Antibody Fv variants against a putative acetyltransferase from Fructobacillus

The target was a putative acetyltransferase from Fructobacillus, possibly a single domain of it.

Target sequence: MTQIRKITPNDDAALKNIIQSSLKSFGLNIKGTAYFDPELGQMSRFYDAKDNRDYYVALSDEGEVFGGAGFAEYDNEQRVAELQKLYLSEASRGQGLSYQLIELVINEARKAGYQQLYLETHHKLESAVHVYQKVGFREIDAPLKEAQHNACDQFFILDL

Starting Fv, with heavy chain (HC) and light chain (LC) each numbered sequentially: VH: QVQLVQSGAEVKKPGSSVKVSCKASGGTFRNLVISWVRQAPGQGLEWMGRIVIKLGVINYAQKFQGRVTITADESTSTAYMELSSLRSEDTAVYYCASYVWSYYTDTLANEIWGQGTMVTVSS VL: DIQMTQSPSSLSASVGDRVTITCRASQGVSKDLAWYQQKPGKAPKLLIYDASSLRTGVPSRFSGSGSGTDFTFTISSLQPEDIATYYCQQNRNPPWTFGGGTKVEIK

The two are predicted to dock like this:
């Protein structure tokens, strides 16, 4: 039975591997993607540093990390959070985990007082783009602010 | 097995509001997506908005943004659509329609439709 | 918003004729397209989802095809009970817009 819980330090190495392997498999191990984000390998510390961010991991019934998703502050004045690092291993496919993680992120970002949830992605990540669209994220023409990951070419917003 | 039963016809004056109800039975209300679609006399179907009840996610057509409010009440298994600042052009049949939210299927097509609610806006 | 353009707006055909209706999206919608039938005075009825998948109980004379921006709905042998208006709807990007409809009549 799959579990979803908050990130712990023991998850950091597995999450780095999942994120980087996924991006590499799409040819996105390049500058301007999450592949080189400095928090990889220390994600638990990054999300523990502030109360207005969190990251959630999905695990197998045997405790194997399947991946995760989280949110962090993006625009405090407009009350916008960013959906961050939604990645799942190949072994976890077909279980609806991406929808379960997004549902949790939506609920927790809403509880944290955010009014919108924003994300940046790449058109090659077709499965993720489909998930965002099915959930009801609206595509927008440009990033809300200067793009954090400048190789990303698709931008989405959700009203919370 | 899901059935949608809508509230009855209404006659409204310009400038007022209407709130149409859509009561669901025969399934788990929280698992539904409820869409609202209107049809003016002799015209085509016009999508107004939807709510994914499980997620609390609402989408509105831009044309109705600011005038339409979609809500759901899980305790009564009823969704609502409220349209404000009514004009004669808002005279239409208003439908609710649904499908089951599923993590495993990609369809968002409305399988079940309510009977429609005629709203007439006249002086 | 993605605009859905249906052609023709109306048509007349004889019983037994092959009827073809087209739907064009202003942006690619992959296979995320549905077809509905609406008879006078009734709510719409879903016939086809995911561009080509027939809903259970829908007669096999109805079919759909296409991907991306161009979609086709076909009635292989028109029957008297098929008199209706037919609508496409994209369900890829919100708002999930309908086409303008095609009214099908018997000559």
């Amino acid at each position: 039975m799959t579990q979803i819980r908050k990130i712990t330090p023991n998850d950091d190495a597995a999450l780095k591997n999942i994120i980087q392997s996924s991006l590499k498999s799409f040819g996105l191990n390049i500058k301007g993607t999450a592949y080189f984000d400095p928090e990889l390998g220390q994600m638990s510390r990054f999300y523990d540093a502030k109360d207005n961010r969190d990251y959630y991991v999905a695990l197998s019934d045997e405790g194997e990390v399947f991946g995760g998703a989280g949110f962090a502050e993006y625009d405090n004045e407009q009350r916008v959070a960013e959906l961050q690092k939604l990645y799942l291993s190949e072994a976890s496919r077909g279980q609806g985990l991406s929808y379960q993680l997004i549902e949790l992120v939506i609920n927790e970002a809403r509880k944290a007082g955010y009014q919108q949830l924003y994300l940046e992605t790449h058109h090659k990540l077709e499965s993720a783009v489909h998930v965002y669209q099915k959930v009801g994220f609206r595509e927008i023409d440009a990033p809300l602010k200067e793009a954090q990951h400048n190789a990303c070419d698709q931008f989405f917003i959700l009203d919370l | 097995q899901v059935q949608l039963v809508q509230s009855g016809a209404e006659v409204k004056k310009p400038g007022s509001s209407v709130k149409v109800s859509c009561k669901a039975s025969g399934g788990t209300f929280r698992n539904l997506v409820i869409s609202w679609v209107r049809q003016a006399p002799g015209q085509g179907l016009e999508w107004m908005g939807r709510i994914v009840i499980k997620l609390g996610v609402i989408n509105y057509a831009q044309k109705f943004q600011g005038r339409v409010t979609i809500t759901a009440d899980e305790s009564t298994s009823t969704a609502y659509m409220e349209l404000s600042s009514l004009r004669s052009e808002d005279t239409a049949v208003y439908y609710c329609a649904s499908y089951v939210w599923s993590y495993y299927t990609d369809t968002l097509a409305n399988e079940i439709w309510g009977q429609g609610t005629m709203v007439t806006v006249s002086s | 918003d993605i605009q859905m353009t249906q052609s023709p707006s109306s048509l007349s055909a004889s019983v037994g004729d092959r009827v073809t209706i087209t739907c064009r999206a202003s942006q690619g919608v992959s296979k995320d397209l549905a077809w509905y039938q609406q008879k006078p005075g009734k709510a719409p009825k879903l016939l086809i989802y995911d561009a080509s998948s027939l809903r259970t109980g829908v007669p096999s004379r109805f079919s759909g095809s296409g991907s991306g921006t161009d979609f086709t709905f076909t009635i292989s042998s028109l029957q008297p009970e098929d008199i209706a208006t037919y609508y496409c709807q994209q369900n890829r990007n919100p708002p999930w817009t309908f086409g303008g409809g095609t009214k099908v009549e018997i000559k």

All structures and binding outcomes here were predicted by computation, and none was measured at the bench.

1. The swap HC Lys54Glu, in CDR-H2, was strongly disfavored by the calculation. The lysine had rested against target Glu103, and the variant could not be placed reliably on the target. Setting one carboxylate beside another probably caused repulsion. The starting design remained the current lead.

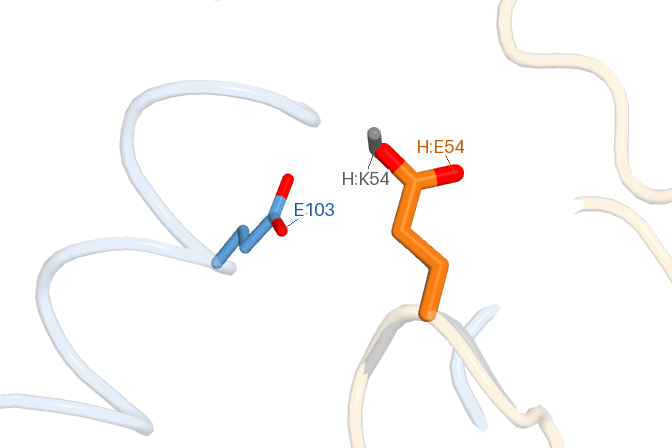
HC Lys54Glu beside target Glu103, with the old side chain in gray, the new one in orange and the target in blue. The close-ups each come from a single predicted structure, whose polar contacts are dashed; some don't hold up in repeat predictions, and the text doesn't count them.

2. The calculation favored HC Ser102Gly, Tyr103His and Tyr104Arg, made together in CDR-H3, and this variant became the current lead. HC Gly102 lost the serine's backbone hydrogen bond to target Lys134, and HC Arg104 lost the tyrosine's contact with target Gln95. HC His103 still touched target Gln100, but no longer Tyr99 or Glu103. Gains elsewhere may have outweighed these losses: HC Trp101 hydrogen-bonded to target Glu103, while target Lys134 formed a salt bridge with LC Asp32 and bonded to the backbone of HC Asp106 instead of HC Thr105. No single swap could be credited.

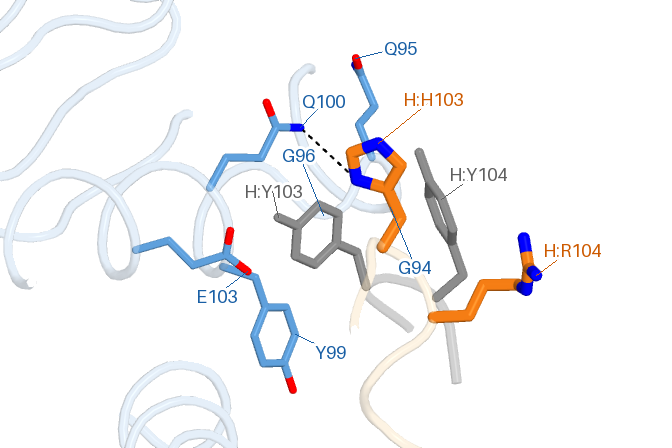
HC Tyr103His and Tyr104Arg, with target Gln95, Tyr99, Gln100 and Glu103.

3. HC Gly102Asp with HC His103Tyr was favored by the calculation, and both were carried forward. HC Asp102 restored the backbone hydrogen bond to target Lys134. Where the histidine had met target Gln100, the tyrosine lay against target Gln95, Gly96 and Tyr99. HC Trp101 traded its bond to target Glu103 for contact with Tyr99, and HC Arg30 formed a salt bridge with that glutamate, although LC Asp32 and Asn91 let go of target Lys134. The larger ring may have covered this surface better, but its effect could not be separated from the aspartate's.

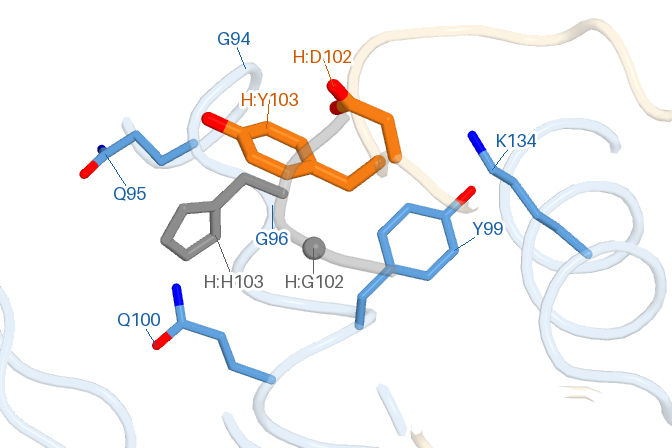
HC Gly102Asp and His103Tyr, with target Gln95, Gly96, Tyr99 and Lys134.

4. Pairing HC Arg50Trp, in CDR-H2, with HC Tyr103Thr was heavily disfavored, and neither was kept. In the current lead, HC Arg50 only grazed target Gln133 and Gly136, and the tryptophan settled against Gly136. HC Thr103 held on to target Tyr99 but fell short of Gln95 and Gly96. The cost may have come from that shorter reach, from losing the arginine's charge, or from both.

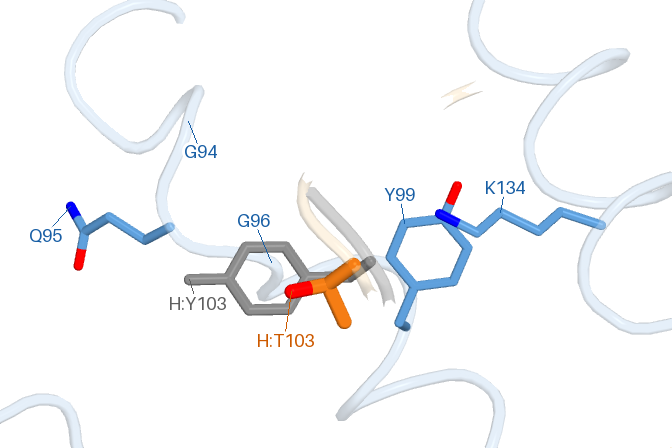
HC Tyr103Thr, with target Gln95, Gly96 and Tyr99.

5. HC Tyr103Asp, combined with LC Arg92Leu and Asn93Leu in CDR-L3, was disfavored by the calculation. HC Asp103 kept contact with target Tyr99, lost Gln95 and Gly96, and brought a negative charge close to target Glu103, a plausible penalty. LC residue 92 shifted from target Gln133 to His130 and Lys134. LC residue 93 gave up a hydrogen bond to the backbone of target Glu139 and leaned on Gln133 instead. The current lead stood.

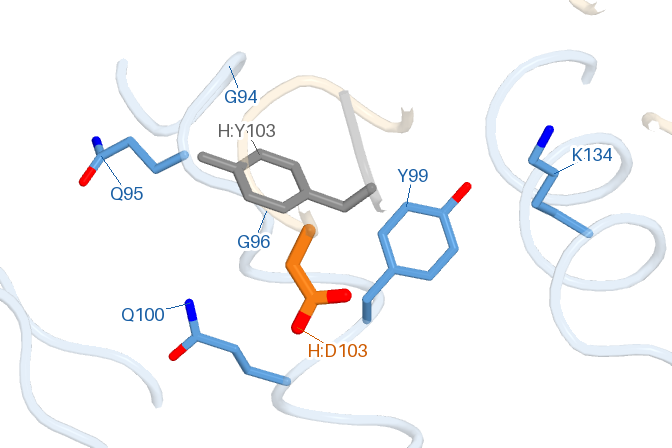
HC Tyr103Asp, with target Gln95, Gly96, Tyr99 and Gln100.

6. The calculation disfavored HC Arg50Thr with HC Thr105Gln, and both were dropped. HC Thr50 had no stable contact, where the arginine had brushed target Gln133 and Gly136. HC Gln105 preserved the threonine's hydrogen bond to target Lys134, as a bond made through the backbone often survives a swap. These small changes did not clearly explain the result.

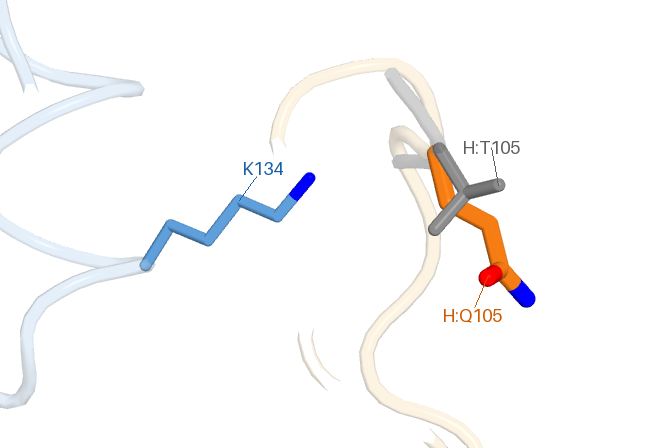
HC Thr105Gln beside target Lys134.

7. LC Asn93Ser, made alone, was favored by the calculation and entered the current lead. The asparagine had lain against target Glu139 and hydrogen-bonded to its backbone, whereas the serine sat against target Gln133. The gain belonged to this swap even though a hydrogen bond was lost. A smaller side chain perhaps let CDR-L3 fit more comfortably against the helix carrying target Gln133.

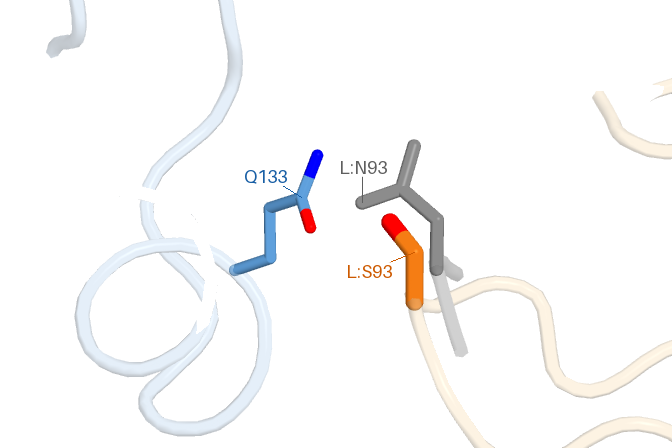
LC Asn93Ser beside target Gln133, with the old binder laid onto the new pose.

8. A round combining HC Arg104Tyr, HC Asp106Asn and LC Pro94Met was strongly disfavored and was discarded. It gave no dependable model of the complex. In the current lead, HC Arg104 touched target Gln95, and LC Pro94 skimmed target Gln133 and Gly136. HC Asp106 hydrogen-bonded to target Tyr99 and His130 and held Lys134 through both its backbone and a salt bridge. A neutral asparagine cannot form that bridge, which made it a reasonable suspect, though it was not tested alone.

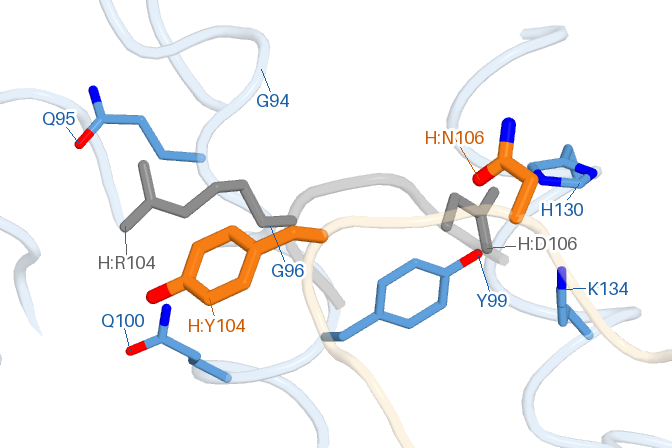
HC Asp106Asn and Arg104Tyr laid onto the earlier design's pose, with target Gln95, Tyr99, His130 and Lys134.

9. HC Arg50Tyr plus HC Leu55Val, both in CDR-H2, was disfavored by a wide margin, leaving the current lead unchanged. No trustworthy binding arrangement emerged. HC Arg50 had been hydrogen-bonding to the backbone of target Lys134 and Val135, while HC Leu55 lay against target Glu103 and bonded through its own backbone to target Arg110. Tyrosine is a poor mimic of arginine's flexible reach to backbone carbonyls, and valine is shorter than leucine, so either could have been responsible.

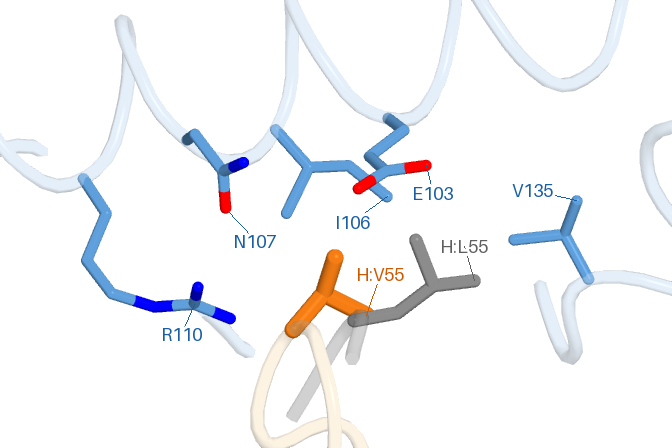
HC Leu55Val laid onto the earlier design's pose, with target Glu103, Ile106, Asn107, Arg110 and Val135.

10. The calculation strongly disfavored HC Val57Ala, a single swap in CDR-H2, and the valine was retained. It had nestled against target Leu158, and with alanine the Fv found no well-defined position. Trimming the side chain probably removed a small but important hydrophobic contact.

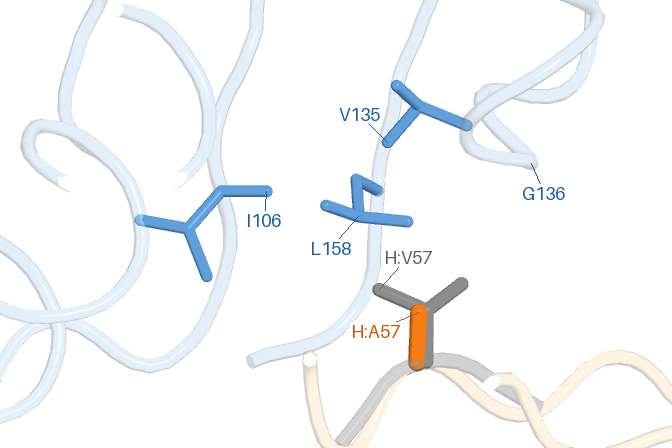
HC Val57Ala, with target Ile106, Val135, Gly136 and Leu158.

11. Together, HC Leu55Asn and LC Arg92Met were sharply disfavored and were not adopted. HC Asn55 kept the leucine's contact with target Glu103 and its backbone bond to target Arg110. LC Met92 lost the arginine's hydrogen bond to target His130 and made only glancing contact with Gln133 and Lys134. HC Trp101 also came away from target Tyr99, Lys134 and Val135. New contacts, including a salt bridge from LC Asp32 to target Lys134, apparently did not compensate.

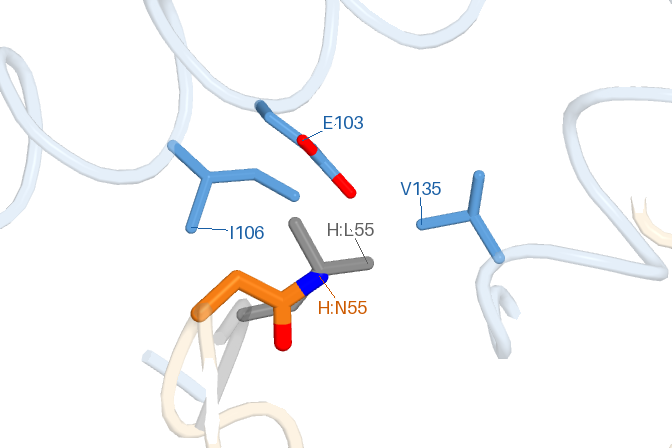
HC Leu55Asn, with target Glu103, Ile106 and Val135.

12. HC Leu55Lys with LC Arg92Trp was strongly disfavored by the calculation, so the current lead stayed. The variant had no reliable placement. Tryptophan may have been too rigid to reproduce the bond from LC Arg92 to target His130. Lysine might seem a good partner for target Glu103, but HC residue 55 also lay near target Arg110, Ile106 and Val135, where a positive charge could be unwelcome.

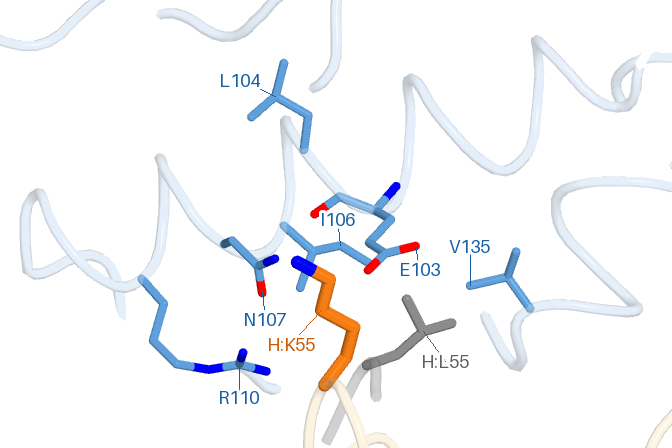
HC Leu55Lys laid onto the earlier design's pose, with target Glu103, Ile106, Arg110 and Val135.

13. On its own, HC Leu55Asn was heavily disfavored, and leucine was kept. The asparagine preserved the leucine's contacts with target Glu103 and Arg110 and even added a hydrogen bond to Glu103. Despite some gains elsewhere, target Lys134 lost its contact with HC Trp101 and its salt bridge with HC Asp106, and LC Arg92 no longer pressed against target His130. A polar amide beside hydrophobic target residues may have shifted how the Fv sat. This swap alone could therefore have accounted for round 11.

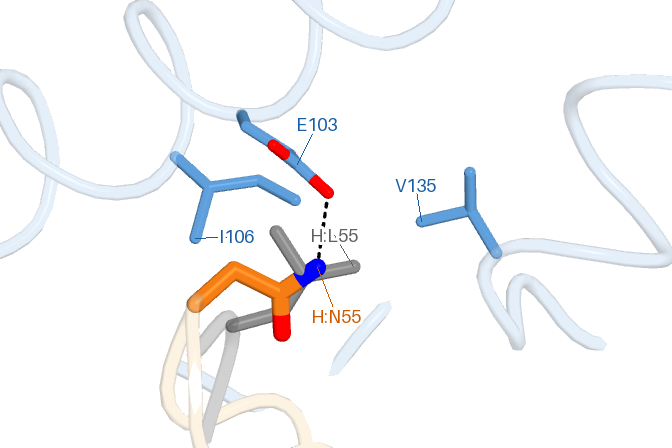
HC Leu55Asn near target Glu103, Ile106 and Val135.

14. The calculation disfavored HC Arg50Gly by a large margin, and the swap was dropped. Glycine made no lasting contact, so the arginine's hydrogen bonds to the backbone of target Lys134 and Val135 disappeared. LC Arg92 also lost its bond to target His130, and HC Arg104 left target Gln95. This round isolated HC Arg50 and suggested that its removal had also contributed in rounds 4, 6 and 9.

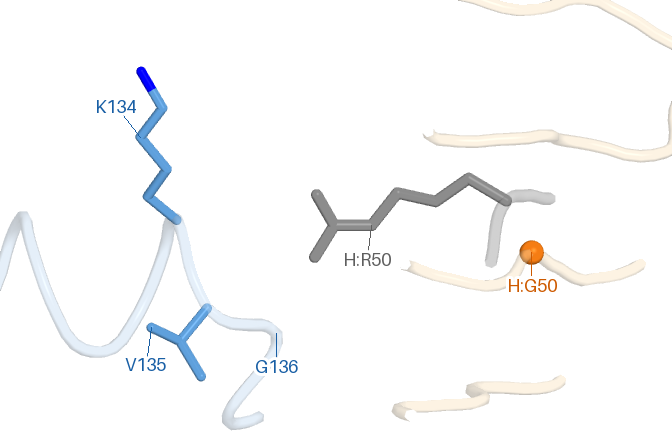
HC Arg50Gly, with target Lys134, Val135 and Gly136.

15. LC Pro94Gln was strongly disfavored by the calculation and was not carried forward. Both residues made only faint contact, proline with target Gln133 and Gly136, and glutamine with target Gly136, Phe137 and Arg138. Further away, HC Arg50 exchanged its bond to the backbone of target Val135 for one to Gln133, and HC Tyr103 lost its hold on target Gln100 and Glu103. Proline may have mattered mainly by shaping CDR-L3, which would also fit round 8.

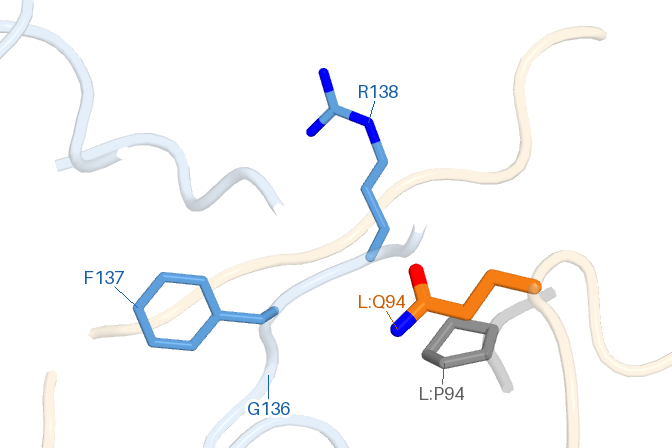
LC Pro94Gln near target Gly136, Phe137 and Arg138, with the old binder laid onto the new pose.

The best design overall came from round 7 and differed from the start by HC Ser102Asp, HC Tyr104Arg and LC Asn93Ser. The calculation strongly favored it over the starting Fv and modelled its interface with confidence.

Final Fv: VH: QVQLVQSGAEVKKPGSSVKVSCKASGGTFRNLVISWVRQAPGQGLEWMGRIVIKLGVINYAQKFQGRVTITADESTSTAYMELSSLRSEDTAVYYCASYVWDYRTDTLANEIWGQGTMVTVSS VL: DIQMTQSPSSLSASVGDRVTITCRASQGVSKDLAWYQQKPGKAPKLLIYDASSLRTGVPSRFSGSGSGTDFTFTISSLQPEDIATYYCQQNRSPPWTFGGGTKVEIK

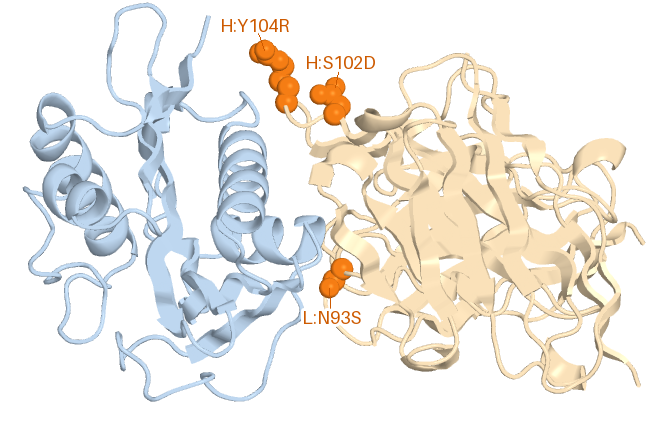
The whole final complex, with the target in pale blue, the binder in pale orange and the side chains that differ from the start as orange spheres.

Against this target, the predictions favored a binder that surrounded target Lys134. HC Asp106 supplied the opposite charge and also bonded to target Tyr99 and His130. HC Trp101 laid an aromatic surface against target Tyr99, Lys134 and Val135, while HC Arg50 provided a long hydrogen-bond donor for the target backbone. In CDR-H2, the predictions preferred hydrophobic HC Leu55 against target Glu103 and HC Val57 against target Leu158, with HC Asn59 bonding to the backbone of target Gly136.

Around that core, the favored design had aromatic HC Tyr103 across target Tyr99, Gln100 and Glu103, HC Arg104 at target Gln95, and LC Arg92 bonded to target His130, although none was varied alone. The evidence was more direct for a small serine at LC position 93 and proline at LC position 94.

The predictions argued against acidic side chains near target Glu103, a polar replacement for HC Leu55, shortening HC Val57, and replacing HC Arg50 or LC Pro94. An added hydrogen bond was not by itself a sign of better predicted binding, particularly when contacts around target Lys134 were lost with it.